Side-chain replacements in a nanobody against a Serratia marcescens pilin

Target, the type 4 pilus major pilin of Serratia marcescens: MMEAFISGFENVSVDACPKFVSQAGASFFKIVVGSREVKNTEANQDLDMATLANACISNDDGYGGRPITVYFYDK

Starting nanobody (VHH): QVQLVESGGGLVQAGGSLRLSCAASGADLSLDEMTWFRQAPGKEREFVAAVFLEIGATTYLPSVKGRFTISRDNAKNTVYLQMSSLKPEDTAVYYCGGTKFTRDNPGNIPDYWGQGTQVTVSS

This is the structural model for those sequences.
Amino acid sequence: MMEAFISGFENVSVDACPKFVSQAGASFFKIVVGSREVKNTEANQDLDMATLANACISNDDGYGGRPITVYFYDK
Amino acid sequence: QVQLVESGGGLVQAGGSLRLSCAASGADLSLDEMTWFRQAPGKEREFVAAVFLEIGATTYLPSVKGRFTISRDNAKNTVYLQMSSLKPEDTAVYYCGGTKFTRDNPGNIPDYWGQGTQVTVSS
């Protein structure tokens, strides 16, 4: 099945972001934090904690105050 | 290549409303997200609103939440920004952005930008 069910979360705090994603995202095949894909098992990319930590802090890149968003993809 | 074309800007009195449109076109049109930014004279460009095209999830700059609404068409290649209760501080060039979610995206930066449309709110 190529289509996915997608769950979205906004206003995820910088401090909570890595723990929330790693705990809630274990069963999802793809995860996007901000606009950055941090997990995609279809591309052979397991969740890496260093990549996730970076994505969680680099989500606001100077365009002013955009809330952190996280999307989880399930088959 | 994706092209983004904004329209709907203009001059409006405070308290008024405007509806901006952004049409996406081009080959391989598979954007994940469309976004509005604005830039006022002497200020940095700032995020206004975004919609995740697949599911319709929306995100807003807190100062515009409740006054501005982002929406998308059925084909998911045009987005709108309905602006209500406009204030002089909303005066800016409004830019449409289009984003693909990728491993290398450094965070909320659109891959494609439109030319911008001027919104001027007089008191």
């Amino acid at each position: 099945m190529m289509e996915a069910f997608i769950s979205g979360f906004e206003n995820v705090s910088v401090d909570a972001c890595p723990k929330f994603v790693s705990q809630a995202g274990a069963s999802f095949f793809k995860i996007v934090v901000g606009s950055r894909e941090v997990k995609n098992t279809e591309a052979n990319q397991d969740l890496d904690m260093a990549t996730l930590a970076n994505a969680c802090i680099s989500n606001d890149d100077g365009y002013g105050g955009r809330p952190i968003t996280v999307y989880f993809y399930d088959k | 290549q994706v092209q983004l074309v904004e329209s709907g800007g203009g001059l409006v009195q405070a308290g008024g409303s405007l509806r901006l449109s952004c049409a996406a076109s081009g080959a391989d049109l598979s954007l994940d997200e469309m976004t509005w930014f604005r830039q006022a004279p002497g200020k940095e460009r700032e995020f206004v609103a975004a919609v995740f095209l697949e599911i319709g999830a929306t995100t807003y700059l807190p100062s515009v939440k409740g006054r501005f609404t982002i929406s998308r068409d059925n084909a998911k290649n045009t987005v709108y920004l309905q602006m209500s209760s406009l204030k002089p501080e909303d005066t800016a060039v409004y830019y449409c952005g289009g984003t693909k979610f990728t491993r290398d995206n450094p965070g909320n930066i659109p891959d494609y930008w439109g030319q911008g449309t001027q919104v001027t709110v007089s008191s």

Residues are numbered sequentially along each chain, without an antibody numbering scheme. All structures and outcomes came from computation, and none was measured experimentally.

The site combined strands and loops. The binder's CDR2 lay against target strand residues Ile6, Thr69 and Tyr71, while CDR3 ran along the target's Ser35 to Glu37 segment. Binder Glu33 formed a salt bridge with target Arg66, and the framework met target Tyr63. Each round was built on the best design so far, called the parent.

Round 1. Thr99Gly, Phe101Gly and Thr102Ala versus the parent: far weaker predicted binding. In CDR3, Thr99 had grazed target Ser35, Phe101 had rested on target Val32, Ser35 and Tyr71, and Thr102 had made backbone hydrogen bonds with target Ser35 and Glu37. The variant could not be placed reliably. Losing the ring and loosening the loop with glycines may both have contributed.

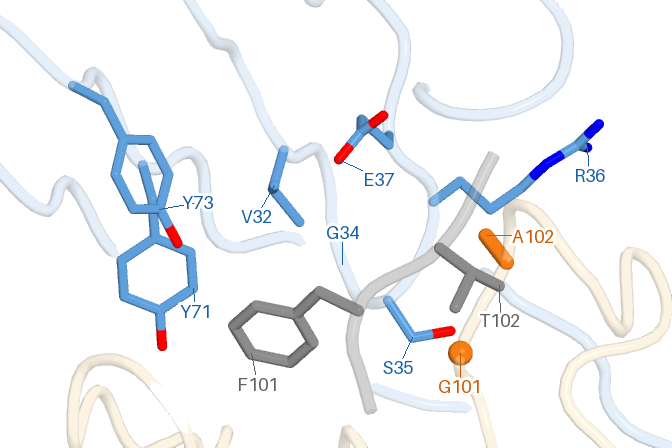
Phe101Gly and Thr102Ala near target Val32, Ser35, Glu37 and Tyr71, with old side chains gray, new ones orange and target residues blue. In every panel, a dashed line is a polar contact in that particular model; a bond that most other predictions lack is treated as absent in the text.

Round 2. With Thr59Arg, Pro106Gln and Gly107Tyr, the binder likely ranked far below the parent. Thr59 in CDR2 had contacted target Pro67 and Thr69. In CDR3, the Pro106 backbone had hydrogen-bonded to target Ser58, and Gly107 had brushed target Ser58 and Asp61. No dependable complex emerged, perhaps because proline and glycine had shaped the loop.

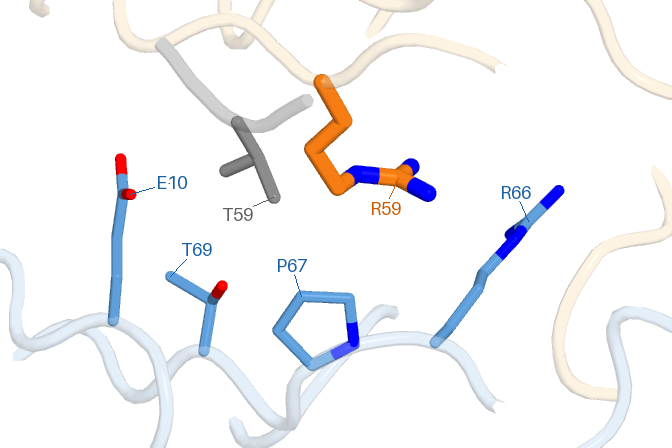
Thr59Arg near target Glu10, Arg66, Pro67 and Thr69.

Round 3. Taken together, Phe52Trp, Thr59Ser and Asn105Ser appeared to disfavor predicted binding heavily. Phe52 in CDR2 had leaned on target Ile6 and Tyr71, Thr59 on target Pro67 and Thr69, and Asn105 in CDR3 on target Ser35. The variant's placement was uncertain. Tryptophan may have been too bulky, or the serines too small.

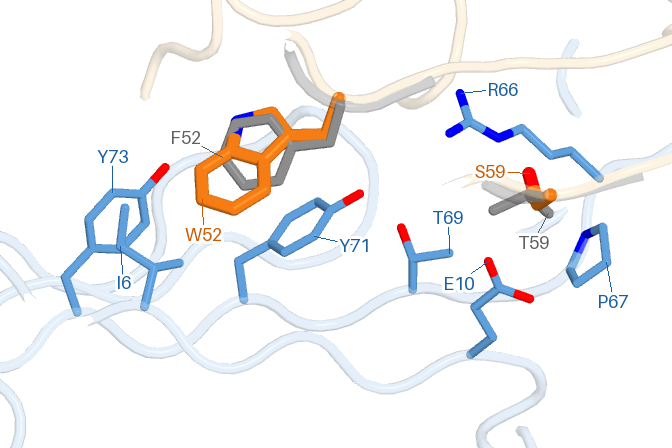
Phe52Trp and Thr59Ser near target Ile6, Pro67, Thr69 and Tyr71.

Round 4. In brief, the prediction for Gly107Ile, Asn108Phe and Ile109Leu was far worse. Asn108 had hydrogen-bonded to target Asn59 and Arg66, while its CDR3 neighbors had only skimmed the surface around target Asp61. No convincing pose was found. Added hydrophobic bulk plausibly suited this polar loop poorly.

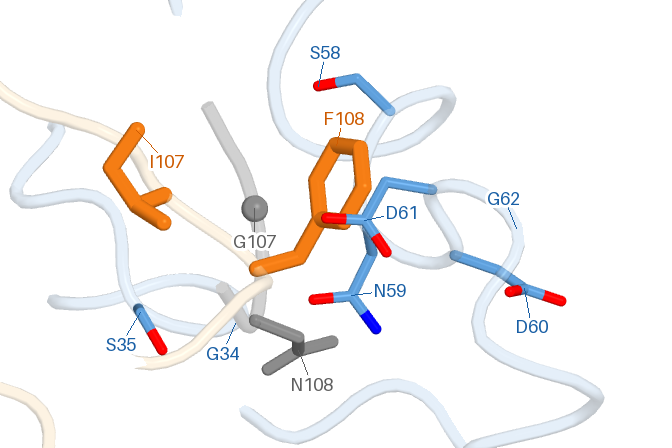
Asn108Phe and Gly107Ile, laid onto the parent's pose, near target Ser35, Asn59 and Asp61.

Round 5. Lys100Gln, Phe101Ser and Arg103Asn produced much looser predicted binding than the parent. Lys100 had lightly touched target Ser35, and Arg103 had met target Gln45 and bonded through its backbone to target Arg36. Again there was no trustworthy pose. As in round 1, the ring covering target Val32 and Tyr71 was removed, but its share of the loss could not be separated.

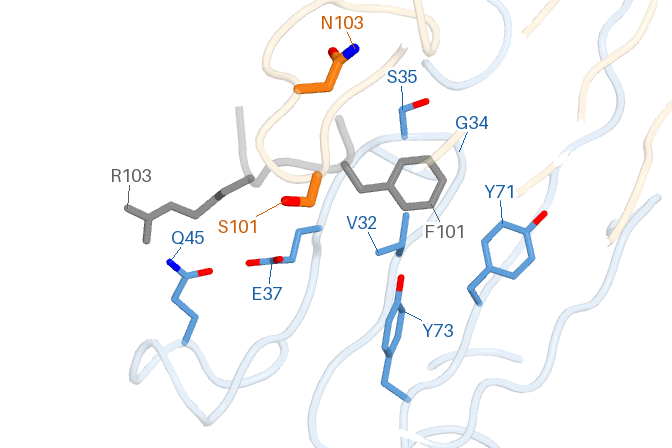
Arg103Asn and Phe101Ser, laid onto the parent's pose, near target Val32, Gln45 and Tyr71.

Round 6. For Ile55Val, the predicted verdict was unfavorable. Both CDR2 side chains contacted target Ile6, though the shorter valine presumably covered it less well. Elsewhere, binder Arg103 gained a salt bridge to target Asp48, and binder Pro106 lost its bond to target Ser58.

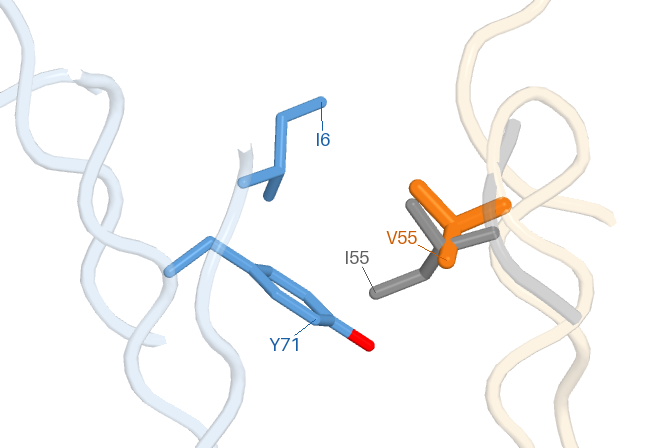
Ile55Val beside target Ile6 and Tyr71.

Round 7. Thr35Asn versus the parent: equivalent predicted binding. Either residue at this CDR1 position only just reached target Arg66, so there was probably little to gain or lose. Binder Asn108 picked up a hydrogen bond to the target's Ser35 backbone, but the starting design remained the parent.

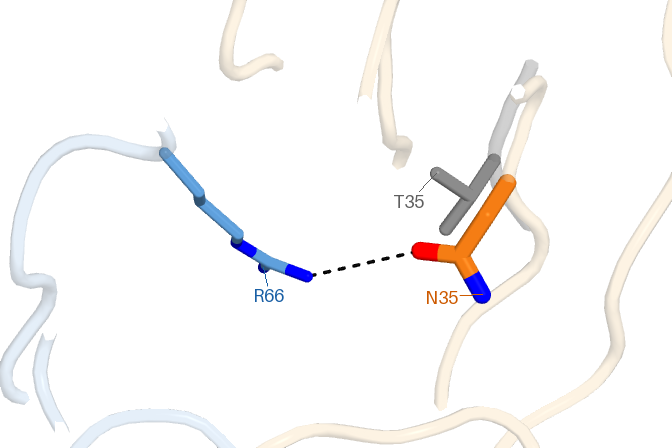
Thr35Asn beside target Arg66.

Round 8. With Ile55Asn, Ala57Leu and Asn108Tyr, the binder likely ranked below the parent. Asn55 largely withdrew from target Ile6. Leu57 reached target Gly8, whereas alanine had just grazed target Tyr71. Tyr108 exchanged hydrogen bonds to target Asn59 and Arg66 for bonds to target Ser35 and Thr69. Lost hydrophobic cover at Ile6 was one possible cause.

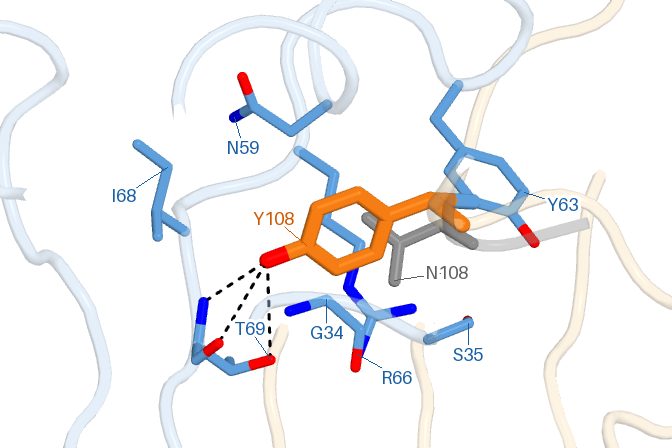
Asn108Tyr near target Ser35, Asn59, Arg66 and Thr69.

Round 9. As a set, Phe52His, Thr102Ser and Arg103Phe appeared to favor predicted binding. His52 gave up target Ile6, stayed against target Tyr71 and added a hydrogen bond to target Tyr73. Ser102 preserved the backbone pairing. Phe103 kept the bond to target Arg36 and spread beyond Gln45 onto target Glu37, Val38 and Thr51. The polar ring at 52 and the broad flat ring at 103 were both plausible contributors. This variant became the parent.

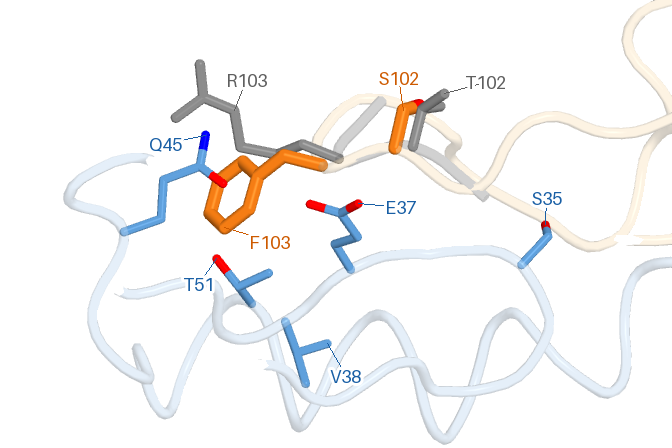
Arg103Phe and Thr102Ser near target Ser35, Glu37, Val38, Gln45 and Thr51.

Round 10. In a word, the prediction for Thr58Arg was neutral. This CDR2 position made only glancing contact with target Glu10, and arginine formed no salt bridge there. Binder Lys65 lost its own bridge to that glutamate. The replacement was not kept.

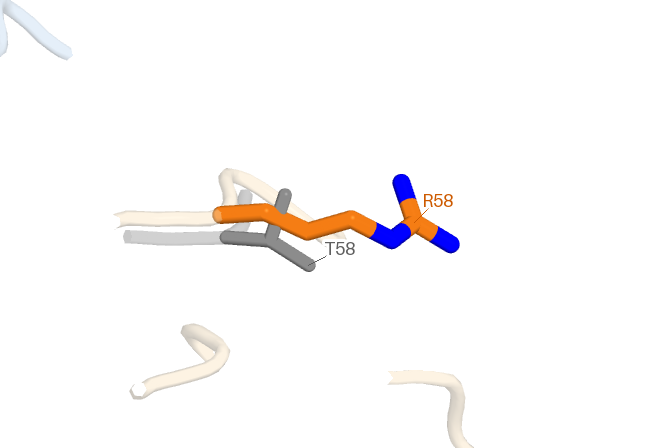
Thr58Arg, with no target residue close enough to be drawn.

Round 11. Phe101Tyr produced tighter predicted binding and was carried forward. The ring stayed on target Val32 and Ser35 but eased off target Tyr71. Binder Asn108 gained hydrogen bonds to target Ser35 and Tyr63, while framework Arg45 and Trp113 left Tyr63. No hydrogen bond appeared for the new hydroxyl, so the benefit may have come from a resettling of CDR3.

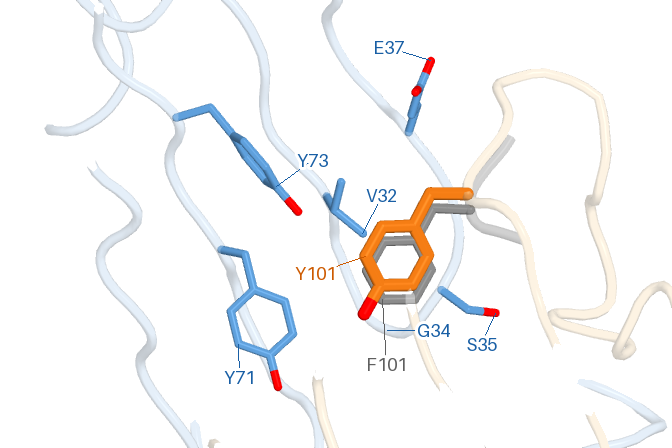
Phe101Tyr near target Val32, Ser35, Tyr71 and Tyr73.

Round 12. For Tyr101Leu, the predicted verdict was strongly unfavorable. Leucine still met target Val32 and Ser35, and also reached target Tyr71. However, binder Phe103 and Asn108 lost their backbone bonds to target Arg36 and Tyr63, respectively. A flat ring seemed to support the loop in a way that a branched hydrophobic side chain could not.

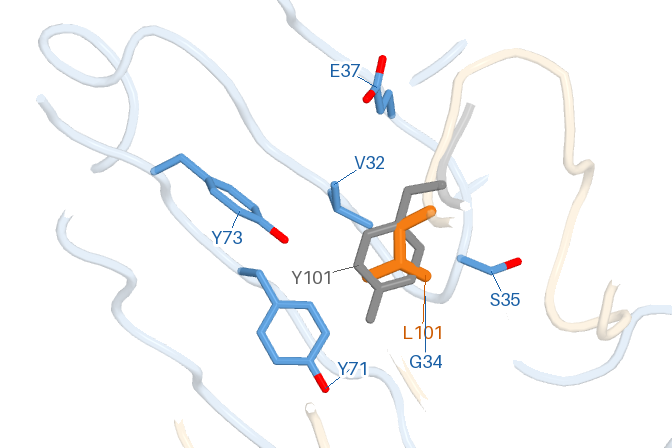
Tyr101Leu near target Val32, Ser35 and Tyr71.

Round 13. Glu33Val, Pro106Glu and Gly107Gln versus the parent: far weaker predicted binding. Glu33 in CDR1 had formed the salt bridge to target Arg66 and a hydrogen bond to target Tyr63, neither of which a valine side chain can make. Pro106 had brushed target Arg36, and Gly107 the loop carrying target Asp60 and Asp61. With no reliable pose, lost charge pairing could not be distinguished from altered loop shape.

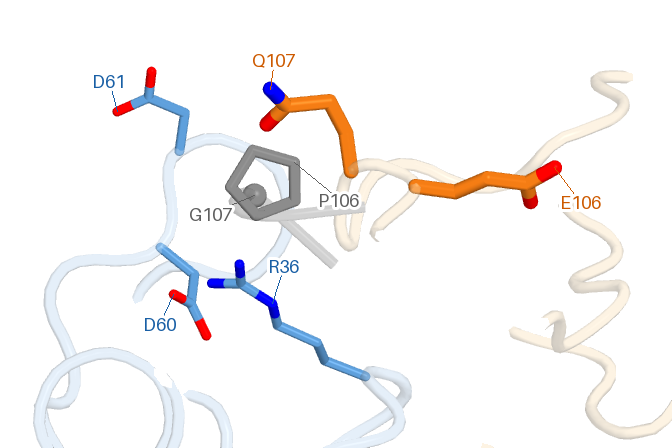
Gly107Gln and Pro106Glu, laid onto the parent's pose, near target Arg36, Asp60 and Asp61.

Round 14. With Ile55Phe, the binder likely ranked below the parent. The ring retained target Ile6 and Tyr71 and added Gly8, but binder Phe47 and Asn108 lost their hold on target Tyr63. The extra bulk may have shifted the binder. Given round 6, isoleucine seemed about the size this spot accommodated.

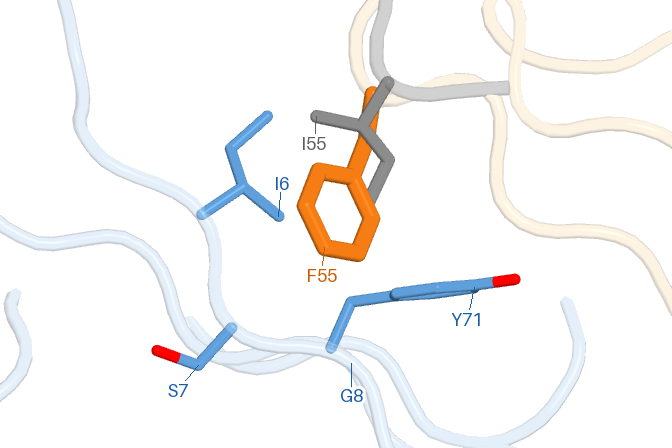
Ile55Phe near target Ile6, Gly8 and Tyr71.

Round 15. Taken on its own, Ala57Leu appeared to favor predicted binding. Alanine had reached only target Tyr71, whereas leucine also lay across target Gly8, Phe9 and Glu10, probably filling the space left by glycine's lack of a side chain. Binder Phe47 and Pro110 came away from target Tyr63. The replacement was kept, and it suggested that the loss in round 8 had come from the accompanying changes.

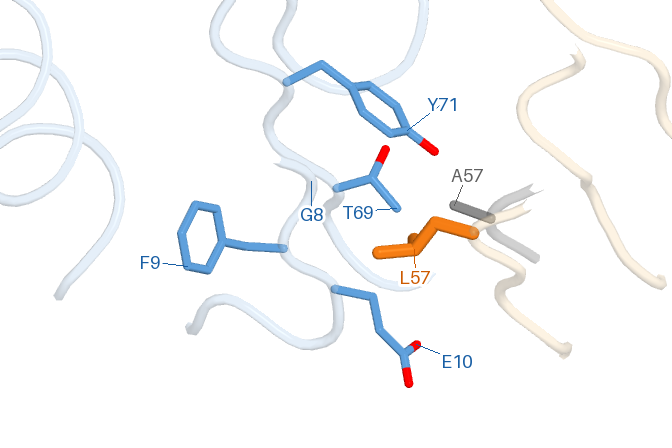
Ala57Leu near target Gly8, Phe9, Glu10 and Tyr71.

Round 16. In a word, the prediction for Tyr101Phe, Ser102Thr and Phe103Arg was worse. These restored the starting CDR3. Position 101 kept its partners, and Thr102 added backbone pairing with target Ser35. Arg103, however, lay only against target Gln45, where phenylalanine had also covered target Glu37 through Asn40. Binder Leu57 and Thr59 also lost contact with target Glu10. The result fitted a preference for Phe103, but undoing round 11 could also have explained it.

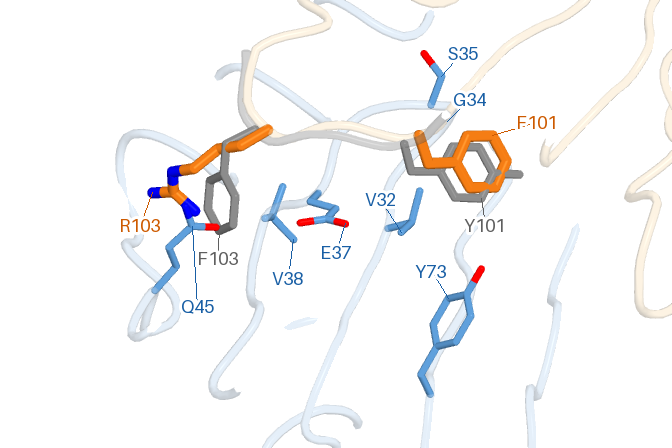
Phe103Arg and Tyr101Phe near target Val32, Glu37, Val38 and Gln45.

Round 17. Tyr101Arg produced much looser predicted binding than the parent. Tyrosine had covered target Val32, Ser35 and Tyr71, and the variant had no credible pose. A flexible, charged side chain was probably a poor substitute for a ring on this partly hydrophobic patch.

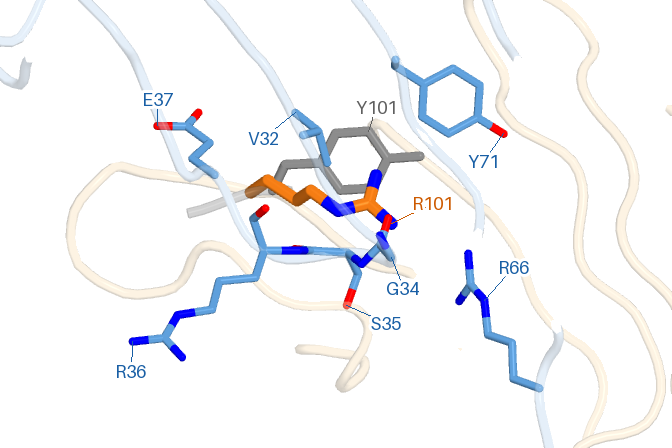
Tyr101Arg, laid onto the parent's pose, near target Val32, Ser35, Arg36 and Tyr71.

Round 18. For Ile109Pro, the predicted verdict was unfavorable. Isoleucine had skimmed target Ser35 and Asp61, and proline only grazed target Tyr63. The losses lay elsewhere: binder Asn105 no longer bonded to target Ser35, and binder Leu57 and Thr59 lost their packing and hydrogen bond, respectively, with target Glu10. Proline's constrained backbone may have reshaped CDR3.

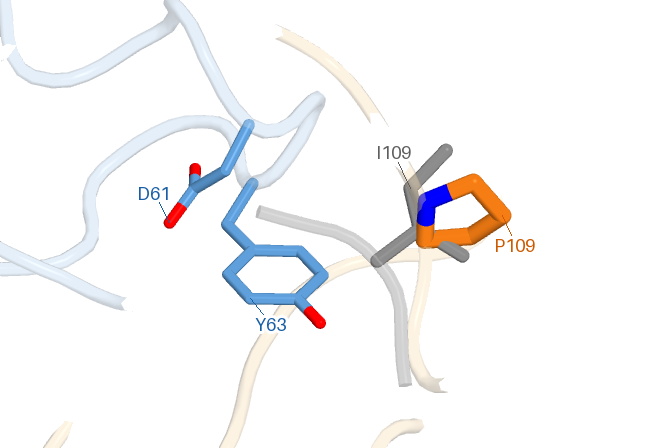
Ile109Pro near target Asp61 and Tyr63.

Round 19. Ser102Lys versus the parent: equivalent predicted binding. The backbone bond to target Glu37 persisted, and lysine made no salt bridge with it. This position seemed to act mainly through its main chain, and serine was retained.

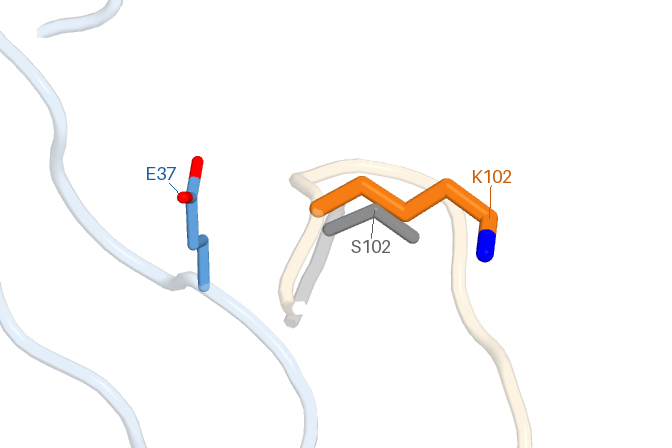
Ser102Lys beside target Glu37.

The best design came from round 15 and carried Phe52His, Ala57Leu, Phe101Tyr, Thr102Ser and Arg103Phe. It was predicted to bind far better than the start, with a confidently modelled interface.

Final nanobody: QVQLVESGGGLVQAGGSLRLSCAASGADLSLDEMTWFRQAPGKEREFVAAVHLEIGLTTYLPSVKGRFTISRDNAKNTVYLQMSSLKPEDTAVYYCGGTKYSFDNPGNIPDYWGQGTQVTVSS

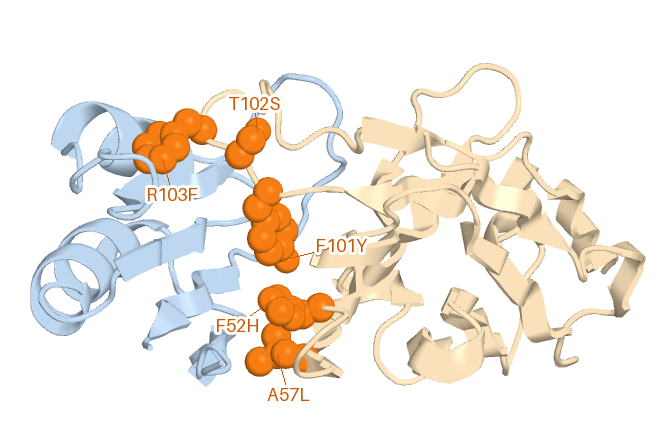
The final complex, with the target pale blue, the binder pale orange and side chains that differ from the start as orange spheres.

In CDR3, the predictions favored an aromatic ring at 101, tyrosine above phenylalanine, over target Val32, Ser35 and Tyr71. Position 102 supplied backbone pairing with target Glu37 and tolerated serine or lysine. In CDR2, they favored isoleucine at 55 against target Ile6 and leucine at 57 across target Gly8 to Glu10. His52, bonded to target Tyr73, and Phe103, spread over target Glu37 to Asn40 and Gln45, were favored as part of a group and never tested singly.

Polar contacts completed the modelled interface: binder Glu33 with target Arg66, binder Thr59 and Lys65 with target Glu10, and binder Asn105 and Asn108 with target Ser35. Adding positive charge at 58 or 102 brought no predicted gain. The predictions argued against leucine or arginine at 101, valine or phenylalanine at 55, and proline at 109. They also disfavored every combination that replaced Pro106, Gly107 or Asn108, although none of those replacements was isolated.